The starting design was a 119-residue nanobody set against a DUF317 domain-containing protein from Streptomyces.

Target: MSTMTAQMSSDGGPWRLYVVLYGETEWPTFRWELPGPVPTGAERRAVLDLLGYEVAPGAAWSWSEDSRDPDDDATATILIAAVGVRPISEGR

Starting nanobody: QVQLQESGGGLVQAGGSLRLSCAASGIIFRDNTLAWYRQTPGKQRERIAIILPDGKTFYVDSVKGRFTISRDDAKNTMYLQMNSLIPEDTAVYYCNLREDEGDETTEFWGRGTQVTVSS

Predicted structure:
Amino acid sequence: MSTMTAQMSSDGGPWRLYVVLYGETEWPTFRWELPGPVPTGAERRAVLDLLGYEVAPGAAWSWSEDSRDPDDDATATILIAAVGVRPISEGR
Amino acid sequence: QVQLQESGGGLVQAGGSLRLSCAASGIIFRDNTLAWYRQTPGKQRERIAIILPDGKTFYVDSVKGRFTISRDDAKNTMYLQMNSLIPEDTAVYYCNLREDEGDETTEFWGRGTQVTVSS
Repeated sequence: MSTMTAQMSSDGGPWRLYVVLYGETEWPTFRWELPGPVPTGAERRAVLDLLGYEVAPGAAWSWSEDSRDPDDDATATILIAAVGVRPISEGR
Repeated sequence: QVQLQESGGGLVQAGGSLRLSCAASGIIFRDNTLAWYRQTPGKQRERIAIILPDGKTFYVDSVKGRFTISRDDAKNTMYLQMNSLIPEDTAVYYCNLREDEGDETTEFWGRGTQVTVSS
């Protein structure tokens, strides 16, 4: 089926990871409780699994950054990672 | 000949605690990701807790703060400490092992242990 996008981001606080569901008001989301280092690939896969998703075959994480206020580059840097994902098949 | 066997289930009053264990033969827990799932009749199996080889843990919101997954790789055993139990926790609980080899993941499942929480 078509791939969806998961994003993982932080503005210096705790990381959060969510699956973008276009047209939905609520997205599957996981939030780390404390600020910390970039979650490892294994941690990201575990969290996606809890949300019912897996990294799509051949997909790789890509990184970008922005400012908390996109019109003001003196505001906090936001780090964003993204990856193609797909739902885990039932009965797996 | 991989076998996972859960134990420690049973009937408990709301507010009580149980400790589930999962022992394995034919496979070593060290270096593998372990998890607990649960299932109520008519619903899909729910992933509730995951523990990585390095000991990091992740939980769904419904059990966070009440359940604790742990592993003892020297004993080839995984545990689920369940505190502050509520009737909604009533389910069959399954042990799961995920073995990654290159691009392939193999999962092994236990037979499950029933947990029943009475009000």

Residues are numbered sequentially along each chain, not by an antibody scheme. All structures and binding changes described here were computed, and none was checked by experiment.

The nanobody lay along a target helix. In CDR2, I50 touched target A46 and L50, L52 touched target A42 and E43, and K56 formed a salt bridge with that glutamate. F58 nestled among target F30, W32, E43, A46 and V47. Framework R47 and CDR3 R98 both paired with target D49, while framework Q44 hydrogen-bonded to target E90.

Each mutant was compared with the current lead, initially this design. Replacements always refer to the nanobody.

## Mutant 1

K56->P, Y59->F and R98->T altered the residues bridging to target E43 and D49 and a tyrosine that grazed target F30 and L50. Computed binding went down, and no reliable complex emerged. Removing two salt bridges at once was a plausible cause.

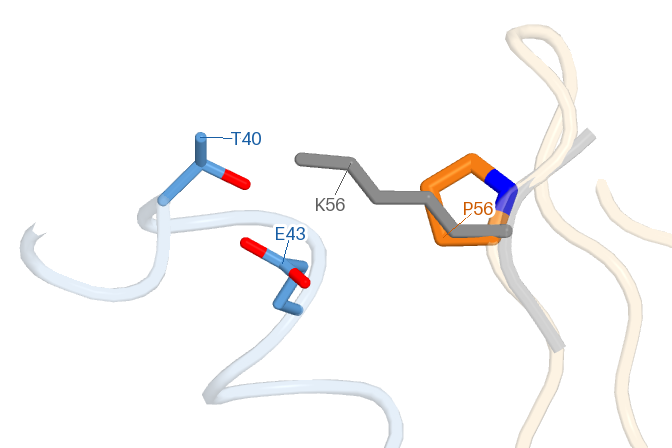
K56->P overlaid on the starting pose near target T40 and E43, with the old side chain gray, the new one orange and target residues blue. Throughout, dashed lines are the polar contacts of just the one model drawn; a bond that most other predictions lack is treated as absent in the text.

## Mutant 2

D100->Y and T105->V changed two CDR3 residues without steady target contacts. Computed binding went up, making this the current lead. Y100 rested against target R45, nanobody Y37 gained a hydrogen bond to target D49, and V105 made no lasting contact. Aromatic rings pack well against arginine, which may have helped, although neither replacement was tested alone.

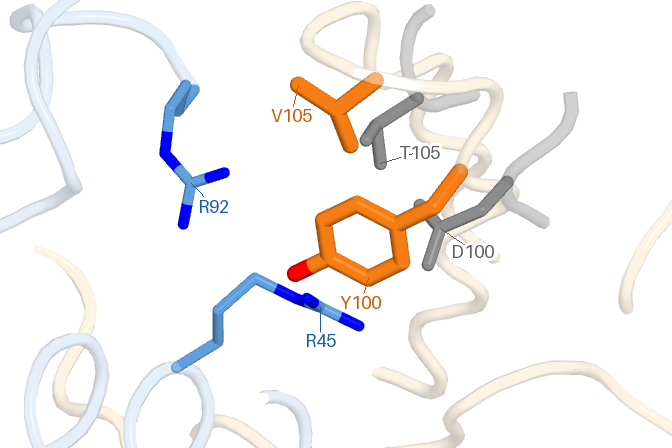
D100->Y and T105->V with target R45 and R92.

## Mutant 3

L52->M, D103->R and E107->K came next. L52 touched target A42 and E43, D103 hydrogen-bonded to the backbone of target G58, and E107 paired with target R92. Computed binding fell sharply, leaving no dependable pose. Among other possibilities, K107 may have been repelled by the arginine.

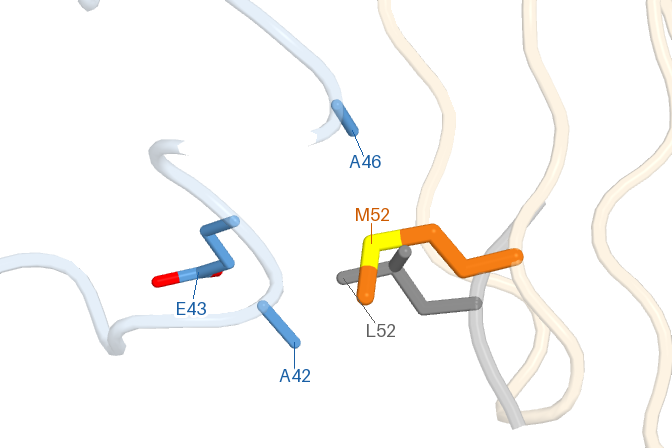
L52->M with target A42, E43 and A46.

## Mutant 4

T33->D, K56->L and F58->Q changed a CDR1 residue without steady contacts, the partner of target E43, and the ring beside target F30 and W32. A large drop in computed binding followed, with the pose uncertain. Polar glutamine probably suited the hydrophobic patch poorly, and leucine could not supply a salt bridge.

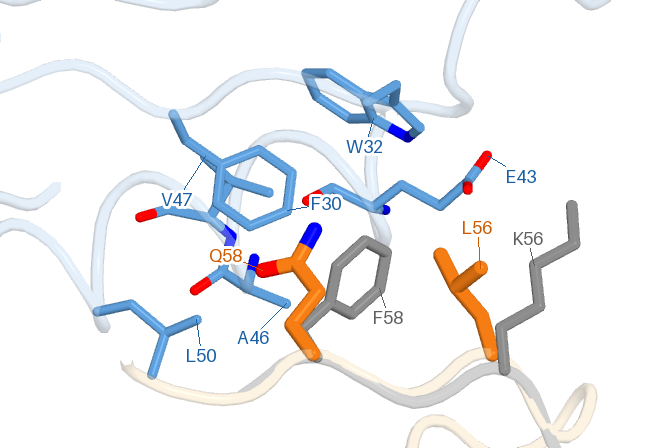
F58->Q and K56->L overlaid on the lead's pose near target F30, W32 and E43.

## Mutant 5

I50->L, F58->L and Y100->F were combined. I50 lay against target A46, D49 and L50, F58 covered the hydrophobic patch, and Y100 touched target R45. Computed binding went far down, and the nanobody could not be placed reliably. All three replacements were conservative, suggesting that shape mattered as well as hydrophobicity.

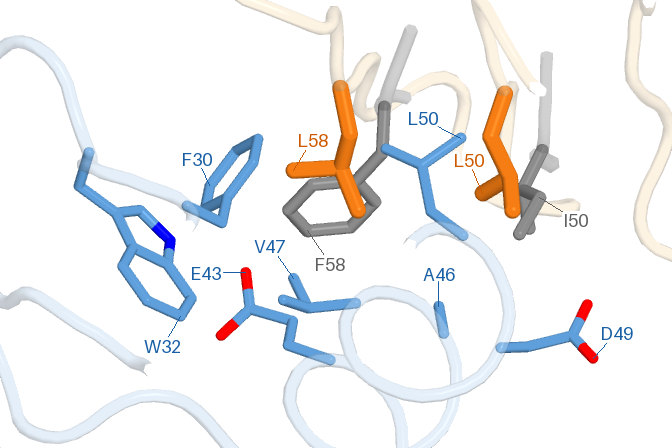
F58->L and I50->L with target F30, W32, A46 and L50.

## Mutant 6

L52->H and R98->Y replaced the leucine on target A42 and E43 and the arginine that paired with target D49 while lying close to target R92. Computed binding dropped steeply, without a trustworthy pose. Either ring might have fitted badly against the helix.

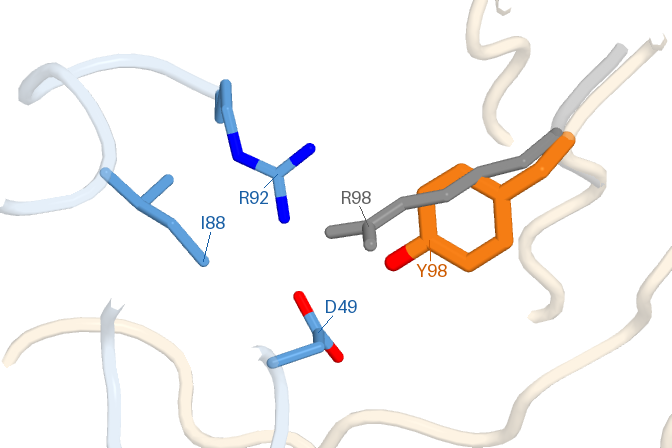
R98->Y overlaid on the lead's pose near target D49, I88 and R92.

## Mutant 7

D103->Y and E107->Y exchanged the acids that engaged target G58 and R92. Computed binding declined. Y103 found no steady partner, and Y107 only brushed target D49, I88 and R92. Nanobody Y37, R47 and Y100 also lost contacts. The rings apparently could not make up for the lost polar interactions.

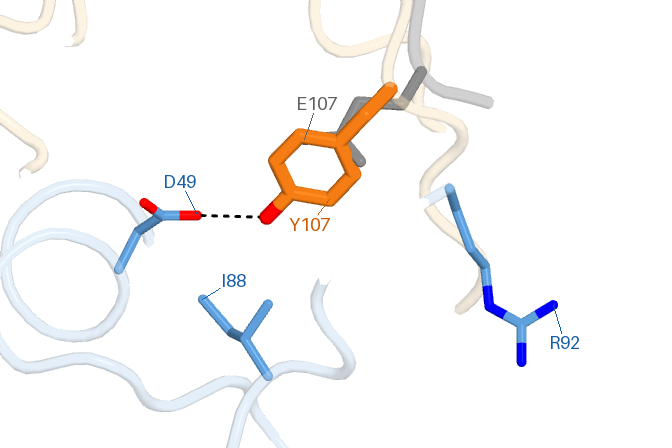
E107->Y with target D49, I88 and R92.

## Mutant 8

I50->Y, Y59->H and Y100->K changed residues that respectively packed around target A46, grazed target F30 and L50, and touched target R45. The result was much lower computed binding and no credible pose. Tyrosine may have crowded the helix, and lysine may have been repelled by target R45.

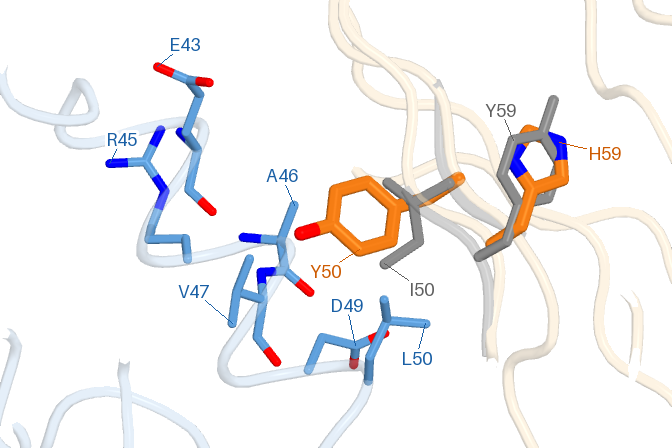
I50->Y and Y59->H overlaid on the lead's pose near target A46, D49 and L50.

## Mutant 9

L52->F and R98->Y again altered the contacts with target A42, E43 and D49. Computed binding went down heavily, and the placement was unresolved. Because mutant 6 also carried Y98, the cost of a ring at position 52 could not be separated from it.

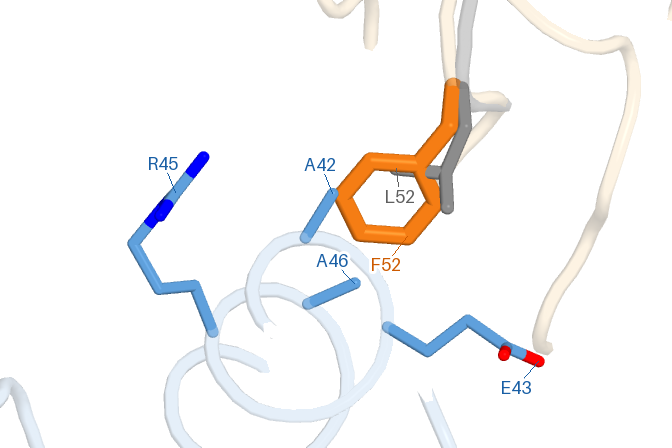
L52->F overlaid on the lead's pose near target A42, E43 and A46.

## Mutant 10

R98->M alone replaced the arginine that bridged to target D49 near the like-charged target R92. Computed binding rose greatly, and the mutant became the current lead. M98 only skimmed those two residues. Nanobody V105 now packed against target R92, while nanobody R47 lost its backbone hydrogen bond to target D49 and its contact with target I88. Relieving repulsion between the two arginines probably outweighed the lost bridge.

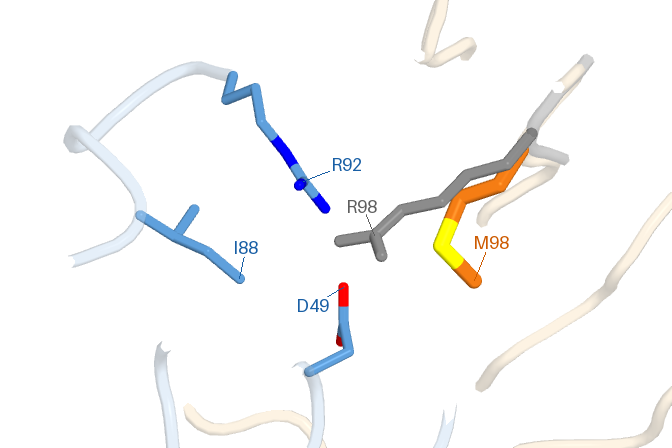
R98->M with target D49, I88 and R92.

## Mutant 11

L52->I and E107->D modified the contact with target A42 and E43 and the salt bridge to target R92. Computed binding increased, and both were carried forward. Each new residue kept its predecessor's partners. Nanobody R47 regained its hydrogen bond, V60 met target L50, and M98 settled onto target D49. The pair may have allowed a closer fit overall.

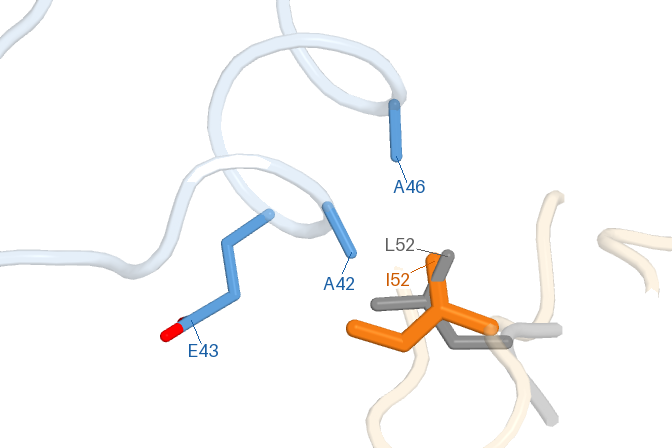
L52->I with target A42, E43 and A46.

## Mutant 12

M98->F and D107->G changed the residues against target D49 and R92. Down went computed binding, by a wide margin. F98 still touched the aspartate, but G107 scarcely reached the arginine, and nanobody D103 lost contacts with target R45 and V55. The missing salt bridges offered a likely explanation.

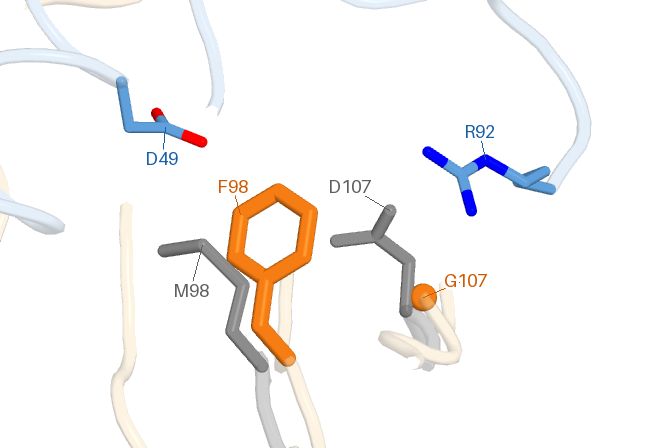
M98->F and D107->G with target D49 and R92.

## Mutant 13

K56->D and Y59->S replaced a lysine resting on target E43 and a tyrosine grazing target L50. Computed binding fell substantially. D56 put negative charge beside the glutamate, S59 remained peripheral, and nanobody D103 again lost target R45 and V55. Repulsion at position 56 was the likeliest cause.

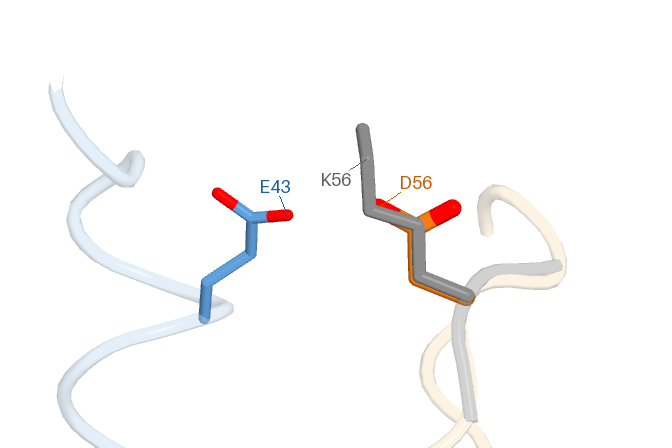
K56->D with target E43.

## Mutant 14

P53->K, Y59->H and M98->K changed a proline without steady contacts, the tyrosine grazing target L50, and the methionine on target D49. Computed binding went up, giving a new current lead. K98 formed a salt bridge with target D49, K53 had no steady partner, and H59 stayed marginal. Nanobody R47 and D103 lost some contacts. Lysine may have restored the bridge without arginine's repulsion from target R92, though its contribution was not isolated.

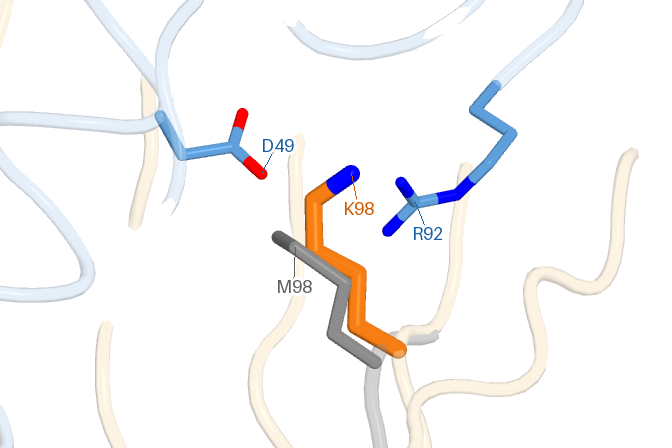
M98->K with target D49 and R92.

## Mutant 15

V105->S altered a residue in slight contact with target R92. Computed binding decreased. Serine touched the arginine just as lightly, but nanobody D107 lost its salt bridge to it, even as nanobody R47 and D103 recovered contacts. Valine may have helped hold CDR3 in position for that bridge.

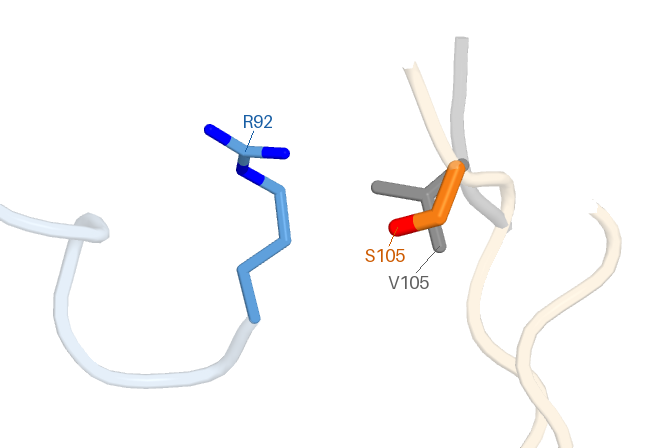
V105->S with target R92.

## Mutant 16

I52->P and D107->T replaced the residue on target A42 and E43 and the partner of target R92. There was a steep fall in computed binding and no reliable pose. Proline could have distorted CDR2, while threonine lacked the charge to pair with arginine.

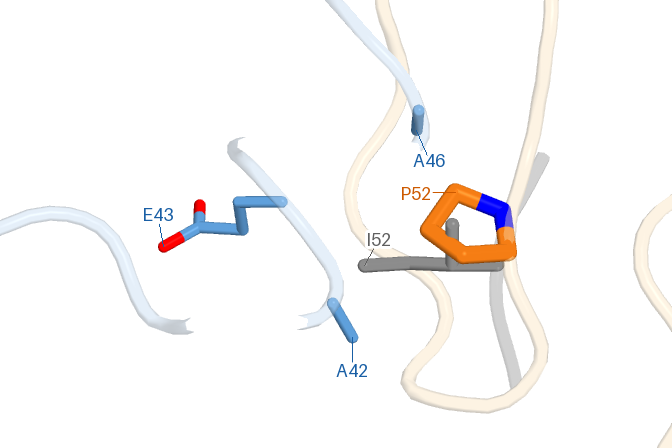
I52->P with target A42, E43 and A46.

## Mutant 17

Y100->E replaced the ring against target R45. Computed binding was essentially unchanged, so the current lead kept its tyrosine. E100 formed a salt bridge with that arginine, and nanobody V105 packed against target R92. Charge pairing and aromatic packing seemed comparably useful here.

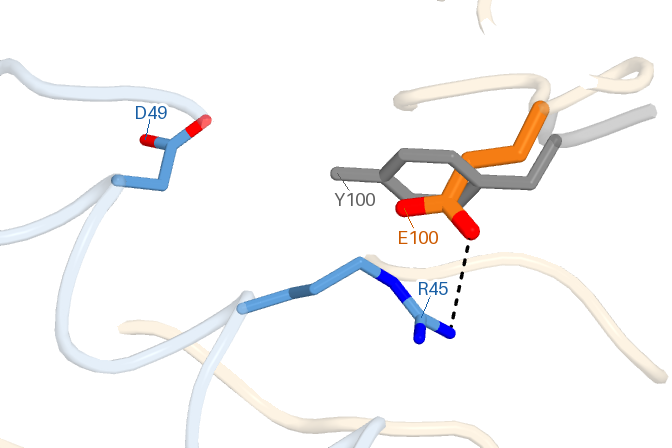
Y100->E with target R45 and D49.

## Mutant 18

F58->Y, H59->Y and Y100->L changed the ring on the hydrophobic patch, its lightly engaged neighbor, and the partner of target R45. Computed binding went down markedly. Y58 kept its packing and hydrogen-bonded to target E43, but nanobody K56 lost its bridge to that residue. Y59 stayed marginal and L100 hardly reached target R45, while nanobody Y37 and R47 gained contacts with target D49. The added hydroxyl may have displaced the lysine, and weaker packing at position 100 may also have contributed.

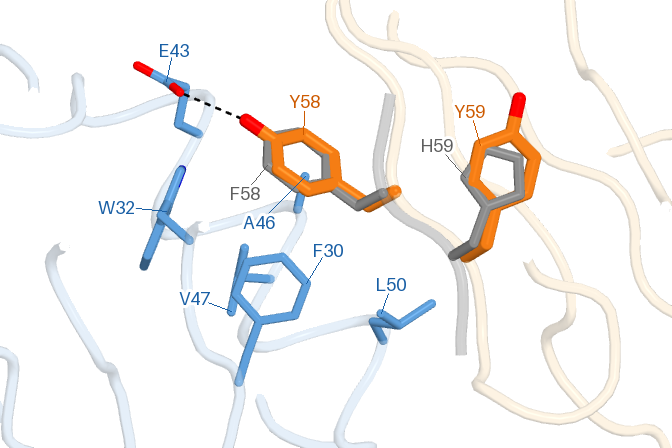
F58->Y and H59->Y with target F30, W32, E43 and L50.

## What the target wants

The best design was mutant 14, carrying L52->I, P53->K, Y59->H, R98->K, D100->Y, T105->V and E107->D. Its computed binding was far above that of the start, with a confidently modelled interface.

Final nanobody: QVQLQESGGGLVQAGGSLRLSCAASGIIFRDNTLAWYRQTPGKQRERIAIIIKDGKTFHVDSVKGRFTISRDDAKNTMYLQMNSLIPEDTAVYYCNLKEYEGDEVTDFWGRGTQVTVSS

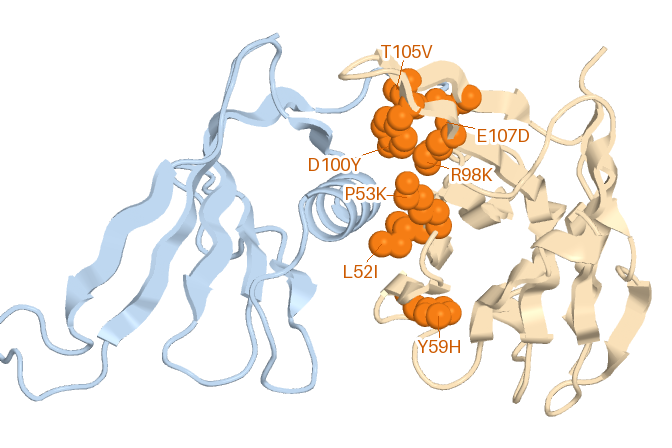
The final complex, with the target pale blue, the nanobody pale orange and side chains that differ from the start as orange spheres.

The predictions favored a closely shaped hydrophobic core: nanobody I50, I52 and V60 along the target helix, and F58 against target F30 and W32. Around it, they favored matched charges, with nanobody K56 facing target E43, R47 and K98 facing target D49, and D107 facing target R92, against which nanobody W109 also packed. Methionine also served at position 98, tyrosine or glutamate at 100 suited target R45, and valine outperformed serine at 105.

The predictions disfavored arginine at 98, an acid at 56 and loss of the acid at 107. Mutants that replaced I50 or F58, or put a ring at 52 or 98, also fared poorly. Apart from the comparisons of arginine with methionine at 98 and valine with serine at 105, these cautions rested on combined replacements.